# Side chains at the interface of a minibinder and a hemerythrin-like protein

The starting design is a 73-residue minibinder that rests its first and third helices against a hemerythrin-like domain-containing protein from Bacillota. All structures and binding outcomes here are computed predictions, not measurements.

Target: MYGIEILVDEHDKILLFIDKMEKICMEILQGGDVPVSIFRQGILFIRNFADSHHHKKEEEILFKYMIENLGGLANKLVKNGMLVEHDLARLHVMQLEKALNEYERINSVKNKLDIIGNMMSYIYILRRHIEKENTVVYIFAENNLSKKIKEEINIKTRLIEEKAKNEELLKPYEKFLTRLAT

Starting design: MKLRFSDGRMTDEELIDFNFEVMKRLADGSLSDEELEAVIRFLKRQNDGRNDLLLDFVIDILERELRKRRRRQ

A model of the two together, with the target as the first chain:
Amino acid sequence: MYGIEILVDEHDKILLFIDKMEKICMEILQGGDVPVSIFRQGILFIRNFADSHHHKKEEEILFKYMIENLGGLANKLVKNGMLVEHDLARLHVMQLEKALNEYERINSVKNKLDIIGNMMSYIYILRRHIEKENTVVYIFAENNLSKKIKEEINIKTRLIEEKAKNEELLKPYEKFLTRLAT
Amino acid sequence: MKLRFSDGRMTDEELIDFNFEVMKRLADGSLSDEELEAVIRFLKRQNDGRNDLLLDFVIDILERELRKRRRRQ
Repeated sequence: MYGIEILVDEHDKILLFIDKMEKICMEILQGGDVPVSIFRQGILFIRNFADSHHHKKEEEILFKYMIENLGGLANKLVKNGMLVEHDLARLHVMQLEKALNEYERINSVKNKLDIIGNMMSYIYILRRHIEKENTVVYIFAENNLSKKIKEEINIKTRLIEEKAKNEELLKPYEKFLTRLAT
Repeated sequence: MKLRFSDGRMTDEELIDFNFEVMKRLADGSLSDEELEAVIRFLKRQNDGRNDLLLDFVIDILERELRKRRRRQ
């Protein structure tokens, strides 16, 4: 269904981002300096693409309909699993930003470690999170939500995607991702 | 990591995590026919008296996979 296909496509972009950020973390461990500008642009990508666009659609549309309609273990999976993992990811982004601020004040091994630690925590959370969504959560939703509910999800998702396209809301983050990939 | 089958009833959280691991192994091709059969029996026992939609869904996927494998033999 459209509403899930869009989320899966966005997962591919997030996975590309975190793969590239992991390589940067490895370069820092091998003695390189922290590329602060790349990390700050990465935080903007996370907050504006991965969180405010991607996770917001999950939280306000897909997961809301799942909680209201599917019940049982699915409710616990969403409320206690997926939503908690979104919040843990947000915590690590906040800590990453603080670590970058401290690194700019003092270039030390400790401050480099805090940057790497929070970036890698975000990466590991998101990899496992995306795997769970792609292999279980999204498939379960698509097969068990009614046709009417799936149509409502698609309509609401299209409105968000059309607004983002018409206002070019995601363009800076797509350009960042392209530069990061080259 | 090898799948572990509890002798007793799993908690809801354990069962959710077990389902994620099973579905991961199905997707990456690391479930043997014997494991697939054992998981189906285990999940049916866990769902006995629960009638949970998520468990029924996972069981159905696994049963369809087992039928596909048996047709190829």

On binder helix 1, L15, I16, F20 and M23 cover a hydrophobic patch that includes target L73, L77 and V136, while binder D12 forms a salt bridge with target K76. Binder loop residue D52 hydrogen-bonds to the backbone of target L73, and helix 3 spans from that leucine to target F140.

Each step makes one or more replacements in the binder, always starting from the best design so far.

## Along helix 1 and across to helix 3

Step 1. Binder M23, in helix 1, rests against target V136. What does M23T do?

Prediction: By the model, the variant is far less likely to bind, and no reliable pose emerges. Threonine is shorter, more polar and branched near the backbone, so it probably covers the valine poorly.

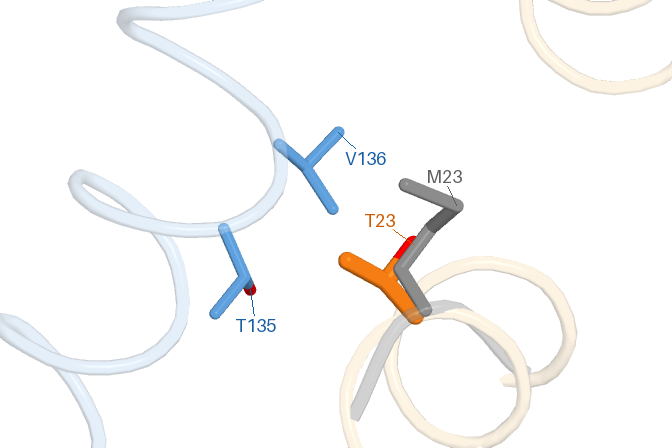
M23T overlaid on the earlier pose, with the old side chain gray, the new one orange and target T135 and V136 blue. Each close-up shows one of several predicted models, with close polar atoms joined by dashes; the discussion ignores those that don't recur across predictions.

Step 2. Binder E13, in helix 1, only grazes target K76 and N80. How does E13I fare?

Prediction: Binding is far less likely in the model, which cannot place the binder with confidence. The light contacts hardly explain this, though glutamate may suit these polar neighbours better than isoleucine does.

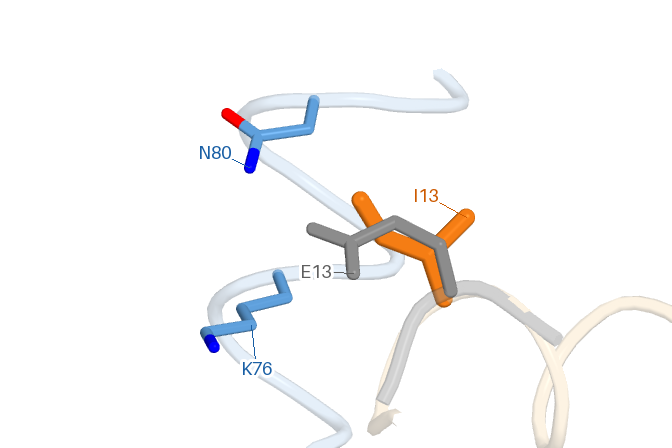
E13I overlaid on the earlier pose beside target K76 and N80.

Step 3. Binder L54, in helix 3, contacts target L73 and F140. What follows from L54P?

Prediction: The design is far less likely to bind, by the model, and has no dependable pose. Proline lacks a backbone amide hydrogen and may distort the helix where it meets the target.

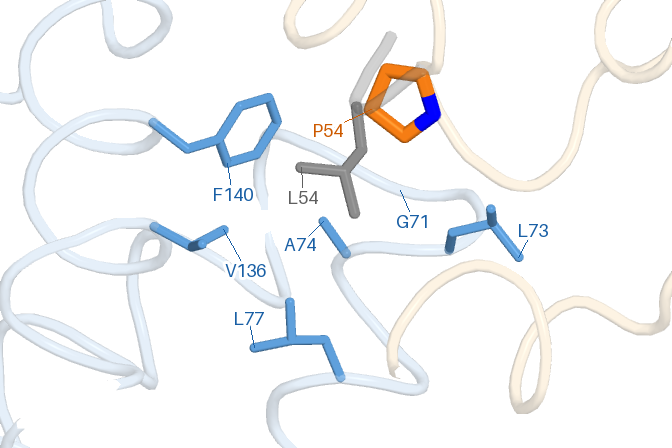
L54P overlaid on the earlier pose among target L73, L77, V136 and F140.

Step 4. Binder M23 touches target V136, and binder D52 hydrogen-bonds to target L73. What happens with M23I and D52S together?

Prediction: The model makes binding less likely. I23 still meets target V136, but S52 touches target L73 without the hydrogen bond. Contacts of binder L15, K24 and L53 also drop away. The missing bond may matter, but either replacement could be responsible.

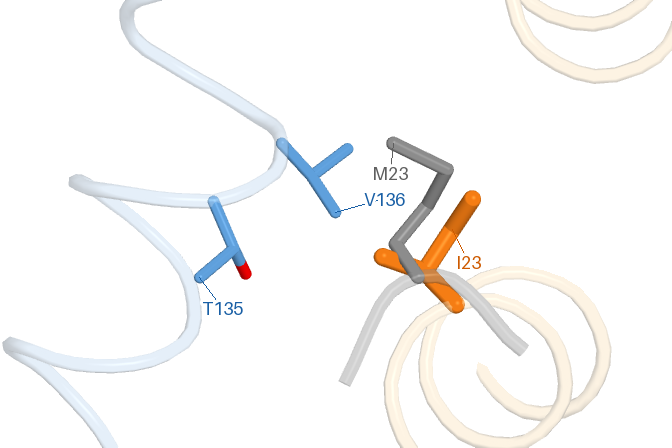
M23I beside target T135 and V136.

## The surface around target F140

Step 5. Binder F57, in helix 3, lies against target I139, F140 and N143. What does F57M change?

Prediction: This variant is modelled as far less likely to bind. M57 retains only target F140, and binder I16 and L53 lose contacts, although M23 gains target T135. A flexible chain apparently cannot cover the surface that a broad ring does.

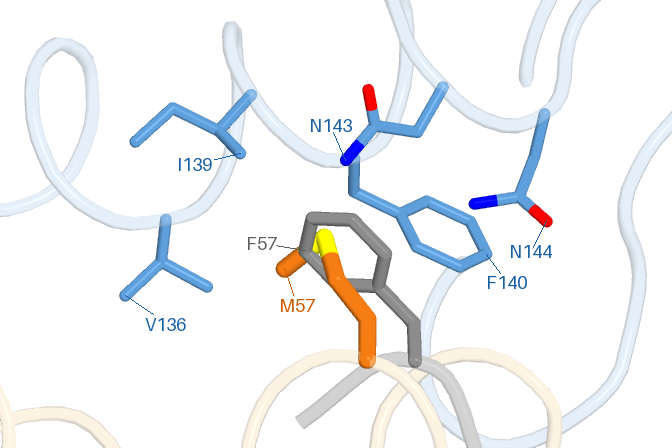
F57M near target I139, F140 and N143.

Step 6. Binder D52 bonds to the backbone of target L73, while F57 covers target I139, F140 and N143. How do D52E and F57Y fare?

Prediction: Together they leave the design less likely to bind, by the model. E52 hydrogen-bonds to the backbones of target G72 and L73, and Y57 keeps the ring's partners. However, binder L15 loses target L73 and binder K24 loses target E131, perhaps because helix 1 shifts. An added hydrogen bond does not guarantee a gain.

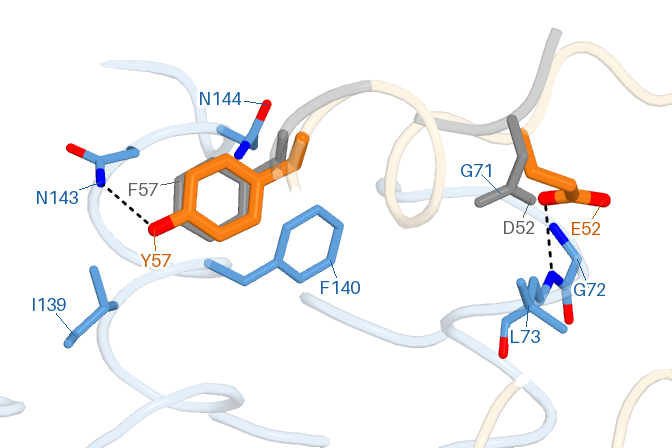
D52E and F57Y with target G72, L73, I139, F140 and N143.

Step 7. Binder N19, in helix 1, has no consistent target partner, whereas F57 meets target I139, F140 and N143. What comes of N19D with F57M?

Prediction: The model finds binding far less likely and settles on no pose. F57M is already costly alone, so the effect of N19D is unclear beyond its failure to compensate.

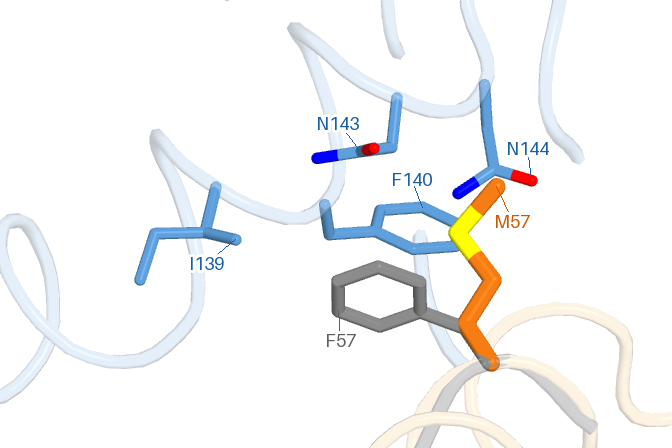
F57M overlaid on the earlier pose near target I139, F140 and N143.

Step 8. Binder F20, in helix 1, nestles among target L77, K132, V136 and V137, and F57 covers the target F140 patch. What do F20R and F57W do?

Prediction: The variant is far less likely to bind, by the model, and its placement is uncertain. Arginine may bury a charge in a largely hydrophobic site, and tryptophan may be too bulky. Their effects cannot be separated.

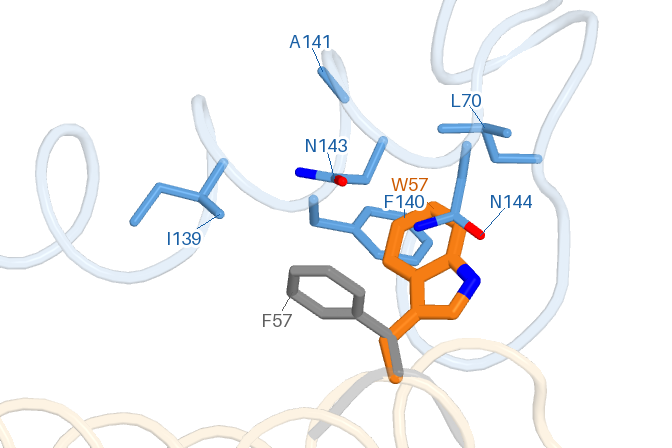
F57W overlaid on the earlier pose near target L70, I139, F140 and N143.

## The helix 1 face and its surroundings

Step 9. Binder A27, in helix 1, brushes target T135, and D56, in helix 3, makes no lasting target contact. What results from A27K with D56N?

Prediction: The variant is more likely to bind, by the model, and becomes the best design so far, so both replacements carry forward. K27 still only brushes target T135, and N56 has no regular partner. Elsewhere, binder F20 gains target M82 and binder L53 gains target L70. The more positive charge or a subtle change in seating may help, but neither replacement can be credited alone.

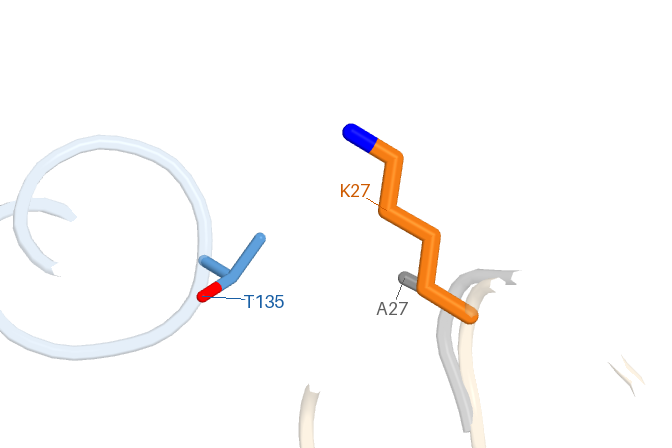
A27K beside target T135.

Step 10. Binder K24, in helix 1, lies against target E131, and L55, in helix 3, against target L73. How do K24G and L55F fare?

Prediction: Binding becomes far less likely in the model. G24 scarcely reaches target E131. F55 keeps target L73, but binder L15 loses it, while K27 gains target T135. Glycine may destabilize helix 1, or the larger ring may disturb its neighbours.

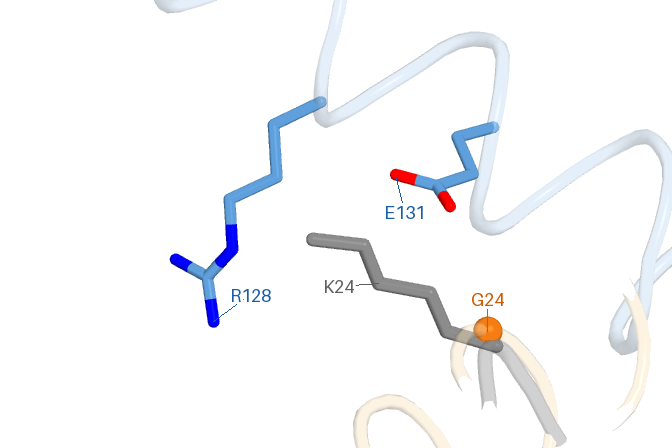
K24G near target R128 and E131.

Step 11. In helix 1, binder I16 touches target K76 and L77, and F20 touches target L77, M82, K132, V136 and V137. What about I16K with F20Y?

Prediction: By the model, this design is far less likely to bind, with no trustworthy pose. Both replacements bring polar groups onto a mostly nonpolar surface, where shedding water is probably costly.

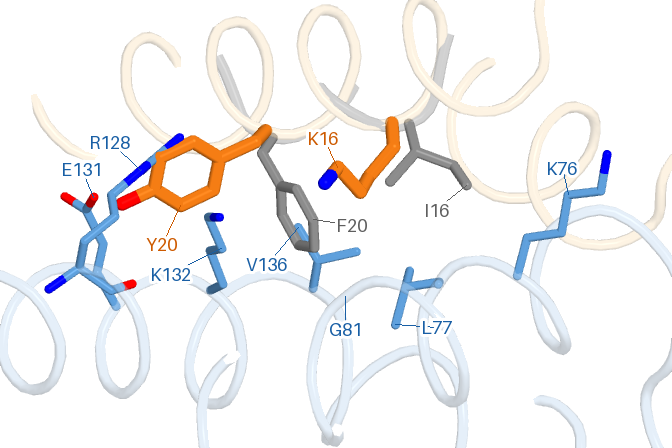
I16K and F20Y overlaid on the earlier pose near target K76, L77, K132 and V136.

Step 12. Binder L55 leans on target L73. What does L55K do?

Prediction: The model rates it less likely to bind. K55 still touches target L73, and binder K27 gains target T135, so no lost contact explains the result. Lysine is presumably a poorer hydrophobic partner than leucine.

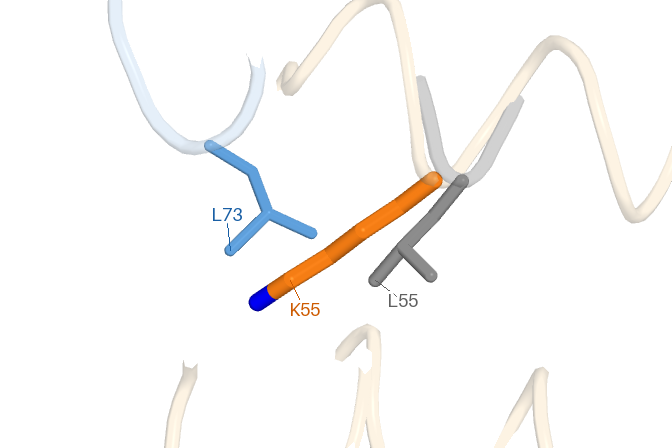
L55K beside target L73.

Step 13. Binder I16 sits against target K76 and L77. What follows from I16Y?

Prediction: The variant is far less likely to bind, and the model offers no convincing placement. Tyrosine may be too large or too polar here, which would also fit the result for the pair containing I16K.

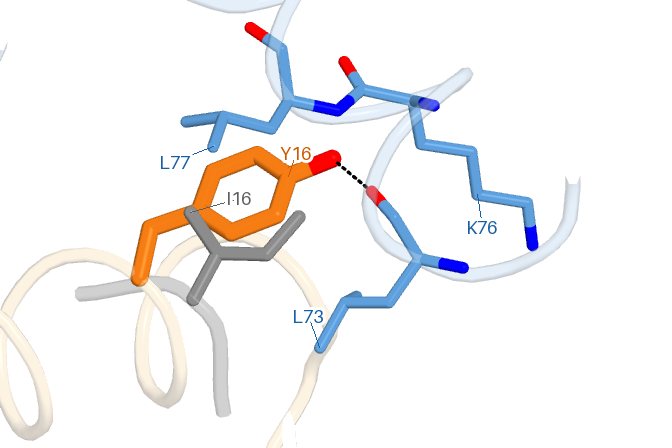
I16Y near target L73, K76 and L77.

## The start of helix 3

Step 14. Binder L53 contacts target L70, F140 and N144. How does L53I fare?

Prediction: It is about as likely to bind, by the model, and is not carried forward. I53 keeps the same partners, suggesting that either hydrophobic shape fits.

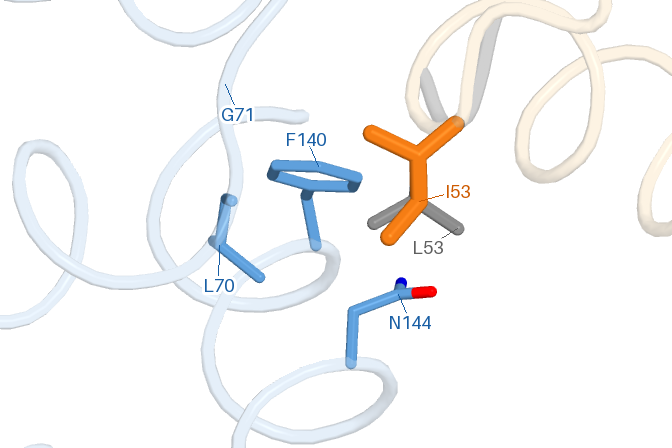
L53I among target L70, F140 and N144.

Step 15. Binder L54 now touches target L73, L77 and F140. How does L54I fare?

Prediction: The model makes this variant far less likely to bind. I54 keeps those partners and adds target A74, and binder K27 gains target T135, so the contacts do not explain the drop. Branching next to the backbone may strain the helix or its fit.

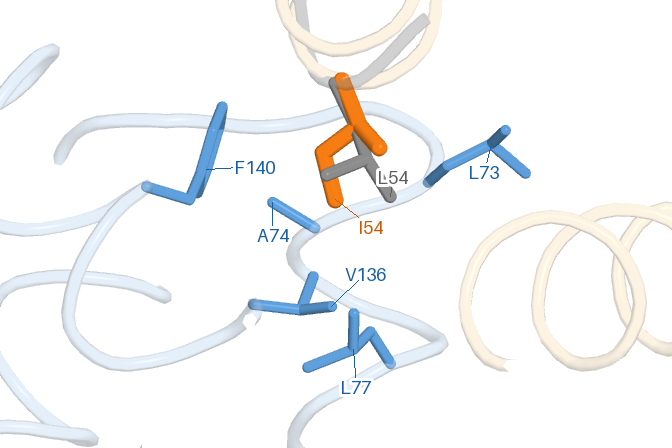
L54I among target L73, A74, L77 and F140.

Step 16. With binder L54 still against target L73, L77 and F140, what does L54F do?

Prediction: The design is more likely to bind, by the model, and becomes the best design so far. F54 keeps those partners and reaches target V136. Binder K27 gains target T135, while binder F20, K24 and F57 lose target M82, E131 and N143, respectively. The ring probably fills the hydrophobic site well enough to outweigh those losses, without the backbone constraints of proline or isoleucine.

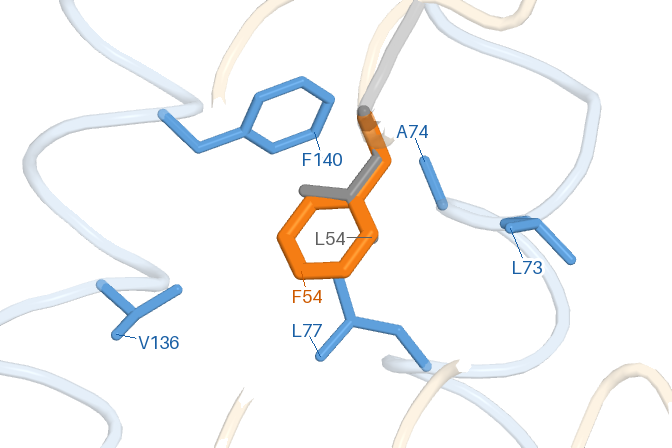
L54F among target L73, L77, V136 and F140.

Step 17. Binder M10, in a loop, has no persistent target contact, and L53 now touches target L70 and F140. What happens with M10L and L53I?

Prediction: Binding is about equally likely in the model, and neither replacement is kept. L10 still lacks a regular partner, while I53 adds target N144. Binder K24 and F57 regain target E131 and N143, but binder I16 loses target L73. These exchanges seem to balance out.

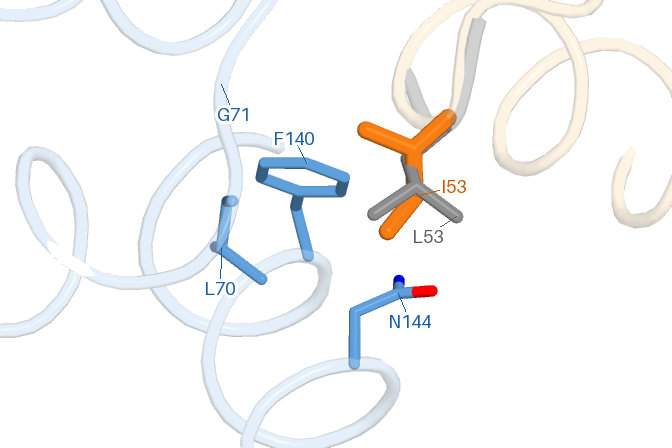
L53I beside target L70, F140 and N144.

## The whole interface

The best design overall comes from step 16 and carries A27K, L54F and D56N. By the model, it is far more likely to bind than the starting design, and its interface is confidently predicted.

Final design: MKLRFSDGRMTDEELIDFNFEVMKRLKDGSLSDEELEAVIRFLKRQNDGRNDLFLNFVIDILERELRKRRRRQ

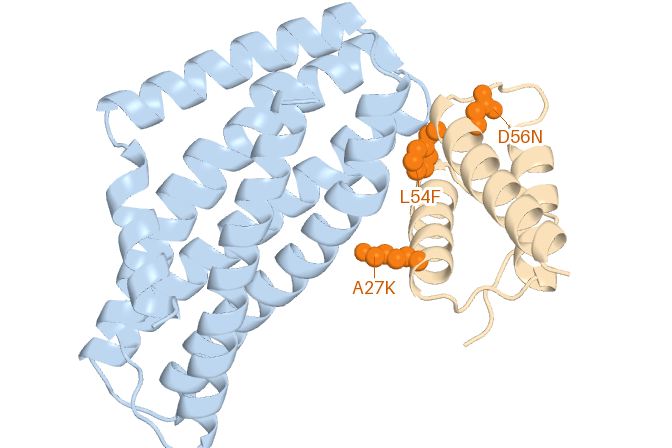
The final complex, with the target pale blue, the binder pale orange and the side chains changed by A27K, L54F and D56N as orange spheres.

The predictions favor a closely fitted hydrophobic face over target L73, L77, V136 and F140. On the binder, that means isoleucine at 16, methionine at 23, leucine at 55 and phenylalanine at 20, 54 and 57. Position 53 accepts leucine or isoleucine.

Around this core, the favored design keeps a polar rim: binder D12 pairs with target K76, binder E13 hydrogen-bonds to target N80, and binder D52 bonds to the backbone of target L73. Binder K27 and N56 are favored as a pair.

Single replacements argue against isoleucine at binder position 13, tyrosine at 16, threonine at 23, proline or isoleucine at 54, lysine at 55 and methionine at 57. Paired replacements warn, less certainly, against charge at 16 or 20, glycine at 24 and changes to D52. Side-chain shape and chemistry appear to matter more to predicted binding than simply touching more of the target.